# Designing a minibinder for sulfopyruvate decarboxylase subunit alpha

The target is the alpha subunit of a bacterial sulfopyruvate decarboxylase.

Target sequence: MTSTDVVQMLVDSGFNFYTGVPDTALAGLIAVLTAQGRYVSSVREDEAVGMAAGAFLGGKQPVVLMQNSGLGNCLNVLTSLNLIYSMPCLLLISWRGYQGIDAPEHLVMGEVCTRILETVSIPSRLIAIDSLQIDIEWARDHMNSRRTPVALMLTQGVVE

Its site is largely helical, with nonpolar residues such as M51, L57, V77 and L81 alongside acidic D46 and E47 and a loop carrying K60.

Starting binder, 82 residues: MSKKTQEYVDYIWNKGVKPAEQLGLIELQEKLKDSKGNTWFVYKTDEGDYGAHTEDKEGNLIKVERLTKKEAKKLIKEVRAS

Computed backbone of the complex, before any changes:
């Protein structure tokens, strides 16, 4: 799936504010979003979540792009701001360490990242090429109905 | 909420609201105090609807809302009358 196609699906589903922290697996998405003038960069993942909360206050459906290691930087904001005040955002997360295949520094977070999300009651799905539109719509519908953050997980090679 | 956690929430909240204002996503319309000493900030969005957040006497975030125009007008009248 090309980055252009994925961005178009996100935009068509109503996602209209994008921020995040760069990652190699997300570089194509960020390049497309930047070229379209849709992307606002952040320095830290928790600040990106804060920026998304401001965009939500502004009537937007925000997306935060990050590597799964960034979840460690976000537990405090997610549990003390987003979940407390019902402020949804889509967490679009590159999954380093998926199935134990990565550099050593990614193996622990790769094993536990979706369990961390589950522990704090944030739903997540692994994006599949053949169900991408369904997964994006599921995330939007859940954000709208439950007013919580929702995560979509990307593995390497799914998005070009 | 502990003092340390509240300081973090305030820091992160300011990293959201200030950029949203700078980008033109929101524009402050009203800053009101109610009878309990809470401060209500009401914003118009660039979509034409409204948002609000509320801080207690100490400036701690306590509430965030998205509002229609009618709801925002009603909220402003109610806080002014309190």
């Amino acid at each position: 799936m090309t980055s252009t196609d994925v961005v178009q699906m996100l935009v068509d589903s109503g996602f209209n504010f994008y921020t995040g922290v760069p990652d190699t697996a997300l570089a194509g998405l960020i390049a497309v979003l930047t070229a379209q003038g849709r992307y606002v960069s952040s320095v830290r993942e928790d600040e990106a979540v804060g920026m998304a909360a401001g965009a939500f206050l502004g009537g937007k459906q925000p997306v935060v792009l990050m590597q799964n290691s960034g979840l460690g930087n976000c537990l405090n904001v997610l549990t003390s701001l987003n979940l407390i005040y019902s402020m949804p955002c889509l967490l679009l997360i590159s999954w380093r360490g998926y199935q134990g295949i990565d550099a050593p520094e990614h193996l622990v977070m790769g094993e536990v990242c979706t369990r961390i999300l589950e522990t704090v009651s944030i739903p997540s799905r692994l994006i599949a090429i053949d169900s991408l539109q369904i997964d994006i719509e599921w995330a939007r519908d859940h954000m709208n109905s439950r007013r919580t953050p929702v995560a979509l997980m990307l593995t390497q090679g799914v998005v070009e | 909420m502990s003092k340390k956690t509240q300081e973090y929430v305030d820091y992160i909240w300011n990293k959201g609201v200030k950029p949203a204002e700078q980008l033109g996503l929101i524009e402050l319309q009203e800053k009101l105090k109610d009878s309990k000493g809470n401060t209500w900030f009401v914003y118009k969005t660039d979509e034409g609807d409204y948002g609000a957040h509320t801080e207690d006497k100490e400036g701690n975030l306590i509430k965030v809302e998205r509002l229609t125009k009618k709801e925002a007008k009603k909220l402003i009248k109610e806080v002014r009358a309190s």

All structures and effects here are computed, not measured, by comparing predicted interfaces. Every mutation is in the binder, and each mutant is judged against the parent sequence, the best design so far.

## 1. Y11H and L25Y

Problem: What do Y11H and L25Y do together?

Solution: The mutant scores far below the parent sequence. Helix residue Y11 hydrogen-bonds to target E47, while loop residue L25 rests against target F17, A55 and K60. The mutant has no reliable predicted placement, and either change could be responsible.

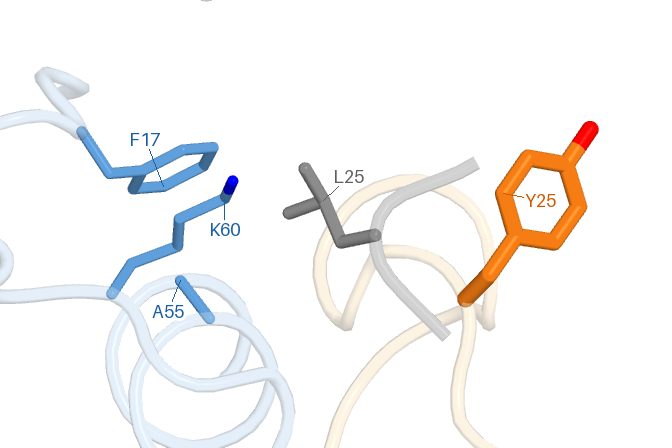
L25Y beside target F17, A55 and K60, with the old side chain gray, the new one orange and target residues blue. Here and below, any dashes link polar atoms that lie close in one sampled model; the text goes by what most predictions agree on, which may be fewer bonds.

## 2. K44E and E65M

Problem: How does K44E fare with E65M?

Solution: The pair is predicted to strengthen binding and is carried forward. Both are strand positions: 44 makes no lasting target contact, and 65 only grazes target L57, before and after. Binder R66 gains a hydrogen bond to the target's K60 backbone, while binder V64 leaves target Y85. The benefit may be indirect, and neither mutation can take sole credit.

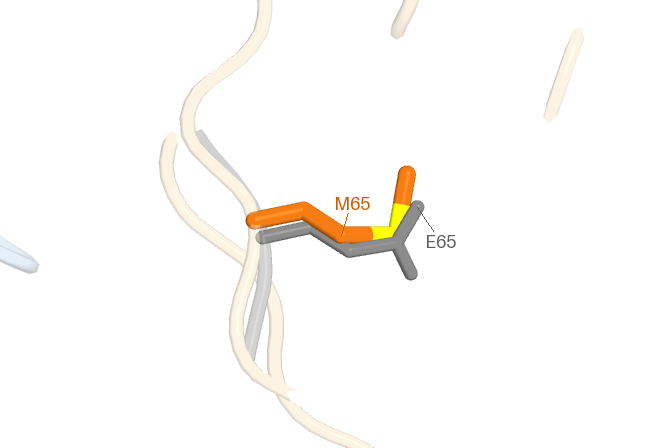
E65M, with no target residue close enough to draw.

## 3. T45S and G51L

Problem: What follows from the strand mutations T45S and G51L?

Solution: The mutant scores far below the parent sequence. T45 lies against target G58 and G51 skims target L57, but the mutant cannot be placed with confidence. Losing threonine's methyl or crowding in a leucine could explain it.

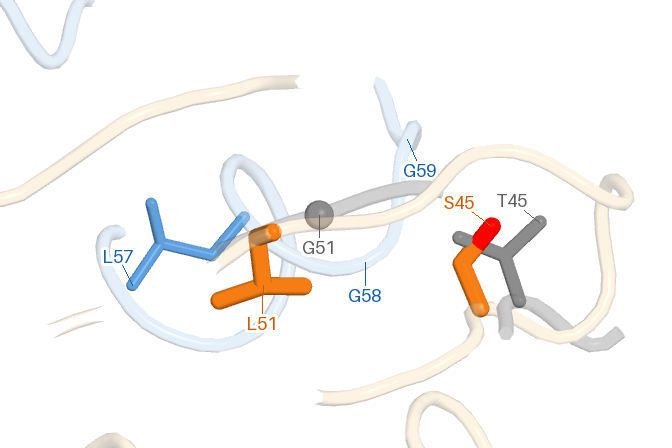
T45S and G51L near target L57, G58 and G59.

## 4. A20D and I26T

Problem: How does the binder respond to A20D with I26T?

Solution: Binding is predicted to weaken greatly. Helix residue A20 sits against target G54, and strand residue I26 against target L57. The mutant's position is uncertain, but making these nonpolar contacts polar is a plausible cause.

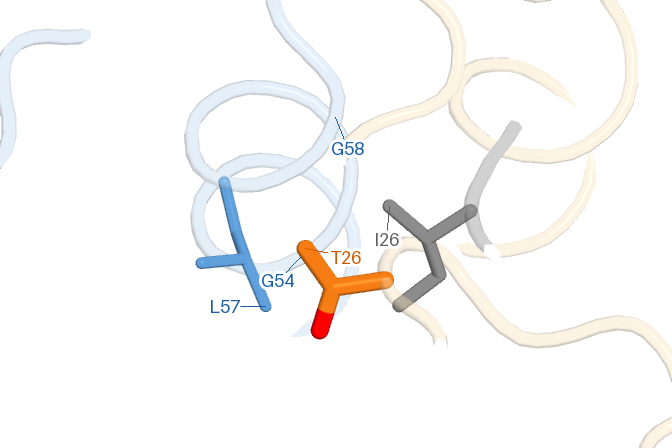
I26T laid onto the parent sequence's pose, near target G54, L57 and G58.

## 5. A20H

Problem: What does A20H do alone?

Solution: It scores far below the parent sequence. Histidine still meets target G54, and binder K15 gains a salt bridge to target E47. However, binder L25 and I26 lose target F17 and L57, respectively. Alanine probably permits a close approach to the glycine that a ring obstructs.

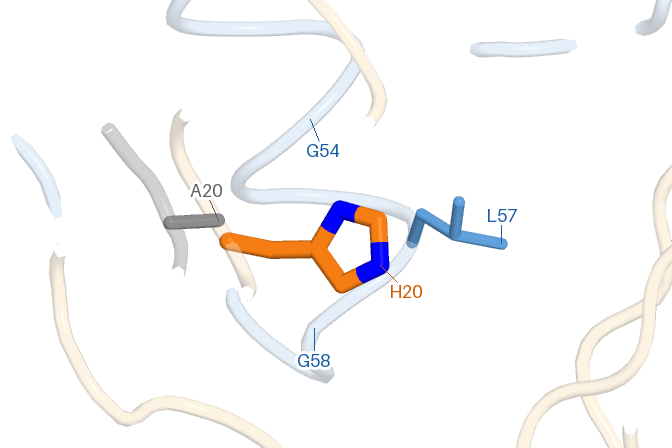
A20H beside target G54, L57 and G58.

## 6. A20S and L25H

Problem: What happens when A20S accompanies L25H?

Solution: The mutant is predicted to bind much more weakly. No dependable pose shows what becomes of A20's contact with target G54, or L25's with target F17 and A55. Serine is small, so polarity may matter as well as size at 20, though L25H could account for the loss.

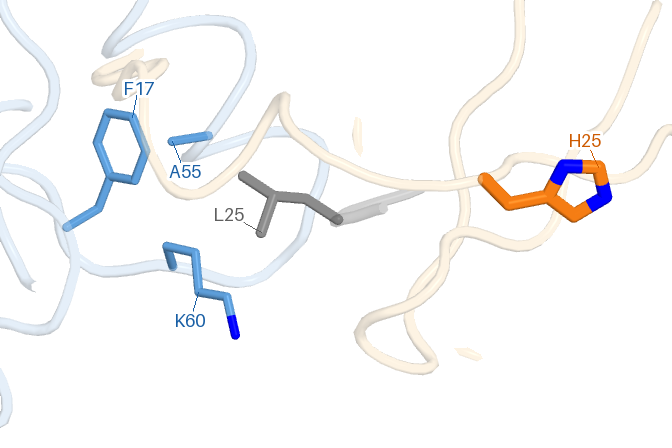
L25H laid onto the parent sequence's pose, near target F17, A55 and K60.

## 7. Y8R

Problem: What is the effect of Y8R in the helix?

Solution: It is predicted to weaken binding. Tyrosine hydrogen-bonds to target D46 and leans on target N76 and V77. Arginine holds no stable contact despite the nearby acid, and binder Y11 loses its bond to target E47. A rigid ring with a polar tip seems to fit better than a flexible, charged chain.

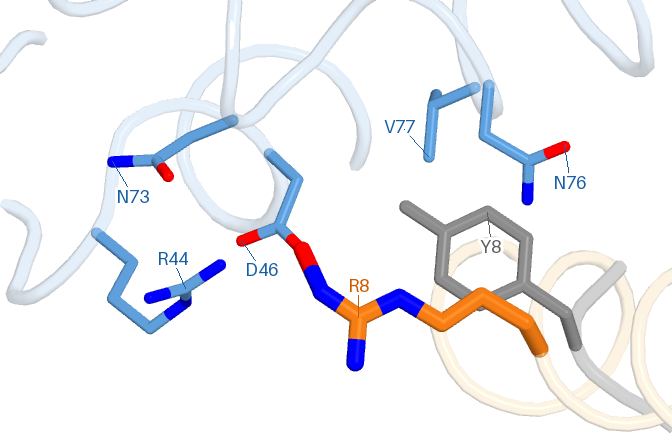
Y8R among target R44, D46, N73, N76 and V77.

## 8. K15N

Problem: How does K15N compare?

Solution: It scores far below the parent sequence. Helix position 15 still touches target E47 and gains a backbone-to-backbone hydrogen bond with target M51. Yet binder Y8 and Y11 lose their bonds to target D46 and E47, and Y8 replaces binder V9 against target S80. Lysine's length and charge may help keep the helix aligned.

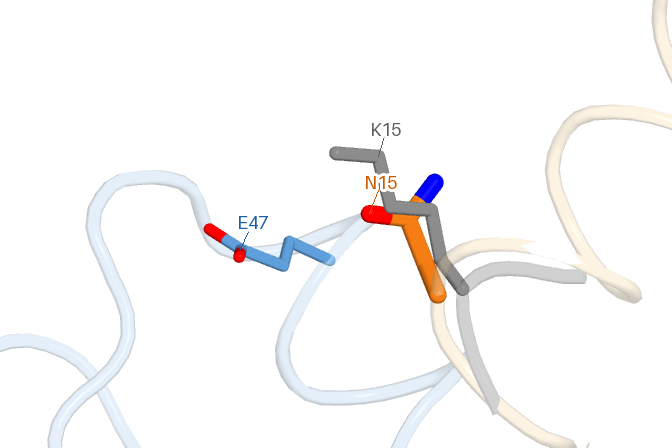
K15N beside target E47.

## 9. K63F and R66K

Problem: What comes of K63F with R66K, both in one strand?

Solution: A large drop in binding is predicted. Position 63 only brushes target Y85 either way. R66 contacts target F56 and G59 and hydrogen-bonds to the backbone of G59 and K60, whereas lysine keeps only F56. Binder V64 regains target Y85. Losing arginine's branched hydrogen-bonding group is the likelier cause, though it is not tested alone.

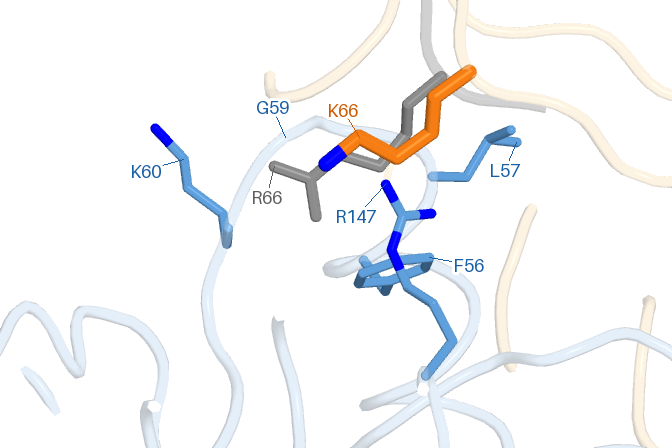
R66K near target F56, L57, G59, K60 and R147.

## 10. Y11F

Problem: What does Y11F change?

Solution: The mutant is predicted to bind far more weakly. Phenylalanine lacks the hydroxyl that bonds to target E47 and makes no consistent contact. Binder I12 also loses that glutamate. The hydroxyl appears to be an anchor, which may also bear on the result with Y11H.

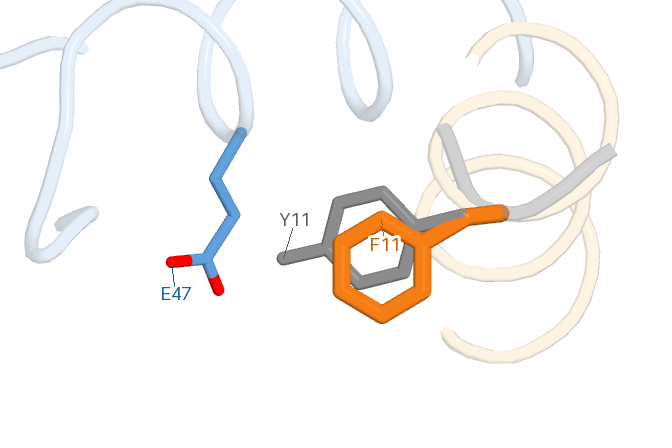
Y11F beside target E47.

## 11. M65D

Problem: Where does M65D leave the design?

Solution: It scores about level with the parent sequence, which keeps M65. Both side chains only graze target L57. Since an acid serves as well, methionine's nonpolar character probably does not explain the gain from K44E with E65M.

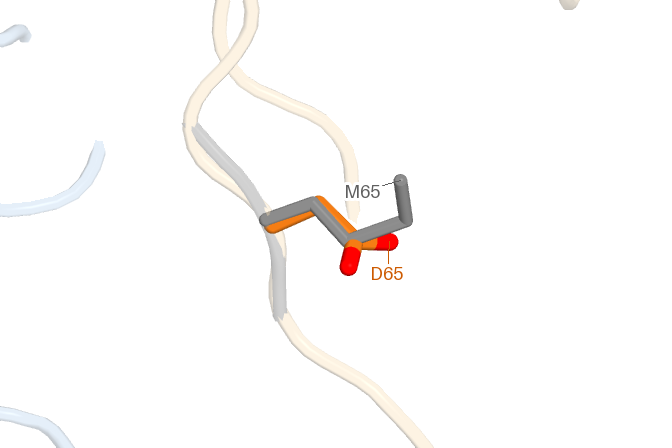
M65D, with no target residue within drawing range.

## 12. P19V

Problem: How does P19V in the helix fare?

Solution: The mutant is predicted to bind more tightly and becomes the parent sequence. Valine keeps proline's contact with target M51. Elsewhere, binder V9 reaches target L81, binder V17 reaches target L57, and binder K15 forms a salt bridge with target E47. Proline disrupts helical hydrogen bonding, so replacing it may let the helix settle along the site.

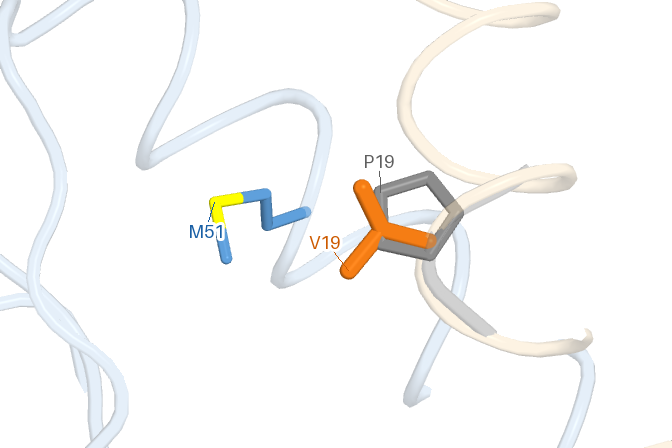
P19V beside target M51.

## 13. V9I

Problem: What does V9I do?

Solution: Predicted binding is essentially unchanged, and V9 stays. This helix position keeps target S80 and L81 and adds V77, while binder Y8 rests against target D46. The added contacts bring no evident benefit, so valine seems sufficient.

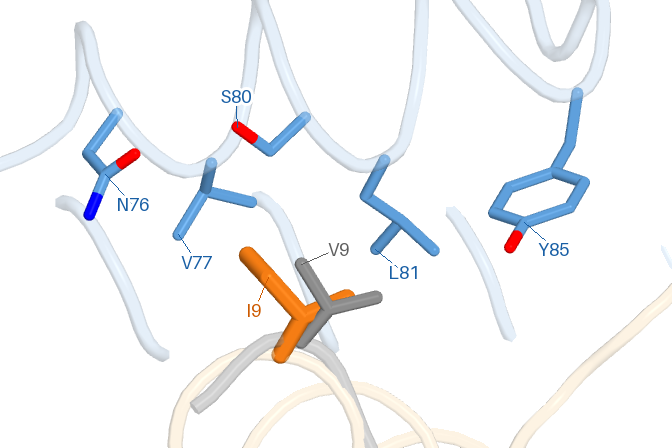
V9I among target N76, V77, S80, L81 and Y85.

## 14. I12S and A52F

Problem: What results from I12S with A52F?

Solution: The mutant scores below the parent sequence. Helix residue I12 nestles against target D46, E47 and V77; serine retains only the V77 packing but bonds to D46's backbone. Binder Y8 loses its D46 bond and V77 contact, and binder V9 loses target L81, although binder R66 gains a bond to target F56's backbone. Strand position 52 hardly reaches target L57 either way, so lost bulk at 12 is the likelier, though unisolated, cause.

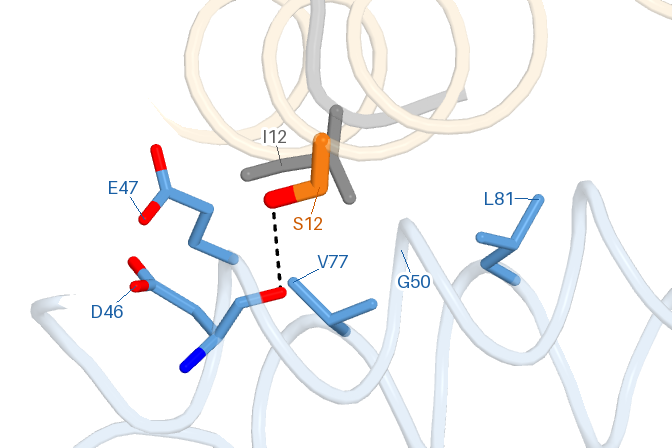
I12S near target D46, E47, G50, V77 and L81.

## 15. L25A

Problem: How does L25A affect the design?

Solution: Binding is predicted to weaken. Leucine spans target F17, A55 and K60, while alanine merely skims target G58 and K60. Together with the paired tyrosine and histidine mutants, this suggests a preference for a sizeable aliphatic side chain.

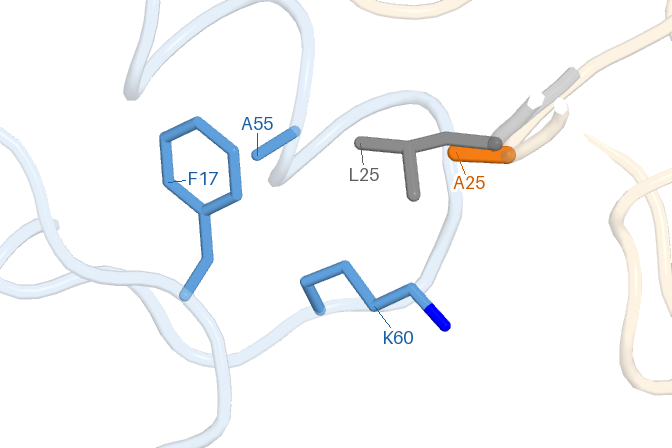
L25A beside target F17, A55 and K60.

## 16. V19T

Problem: What about V19T?

Solution: It scores about the same, so V19 remains. Threonine has valine's shape and likewise touches target M51. Tolerance of its hydroxyl fits the idea that the earlier gain comes from removing proline.

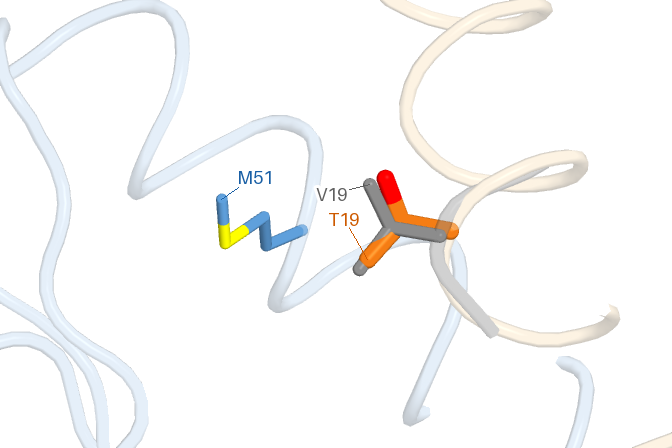
V19T beside target M51.

## 17. H53W

Problem: What difference does H53W make?

Solution: Predicted binding holds level, and H53 stays. At this strand position histidine grazes target L57, while tryptophan lies against it. Several binder residues already cover that leucine, so another may add little.

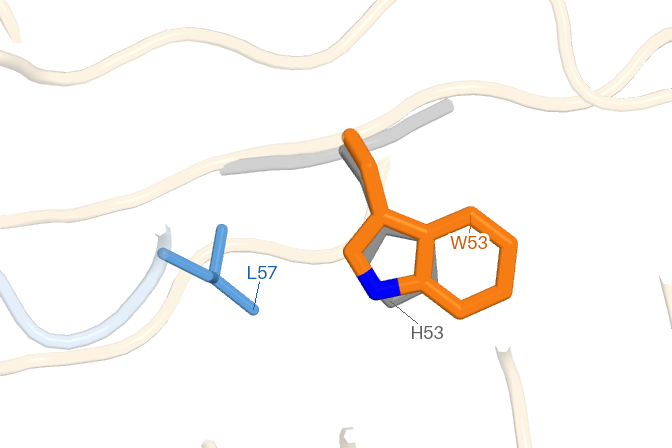
H53W beside target L57.

## The resulting design

The best design carries P19V, K44E and E65M. It scores far above the start and has a confidently predicted interface.

Final sequence: MSKKTQEYVDYIWNKGVKVAEQLGLIELQEKLKDSKGNTWFVYETDEGDYGAHTEDKEGNLIKVMRLTKKEAKKLIKEVRAS

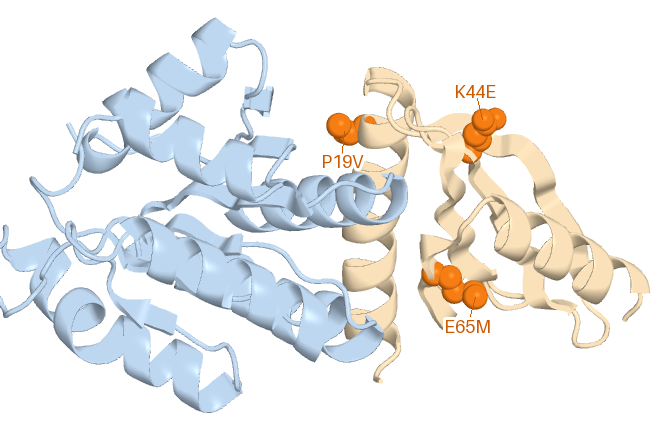
The final complex, with the target pale blue, the binder pale orange and side chains that differ from the start as orange spheres.

## What this target wants

At the target's acidic D46 and E47, the predictions favor binder tyrosines at 8 and 11 and lysine at 15. They favor nonpolar side chains along the rest of the helix: valine or isoleucine at 9, probably isoleucine at 12, and a small alanine at 20 against target G54. Valine or threonine suits position 19.

Beyond the helix, they favor binder L25 against target F17 and A55, and probably R66 for the target's G59 and K60 backbone. Binder W13 against target L57, L81 and M87, and the salt bridges from binder D46 and E47 to target K60, also form part of the modelled interface but are untested.

The predictions argue against proline at 19, bulk at 20, shrinking 15 or 25, arginine at 8 and losing the hydroxyl at 11. Extra contacts from positions 9 and 53 bring no predicted gain.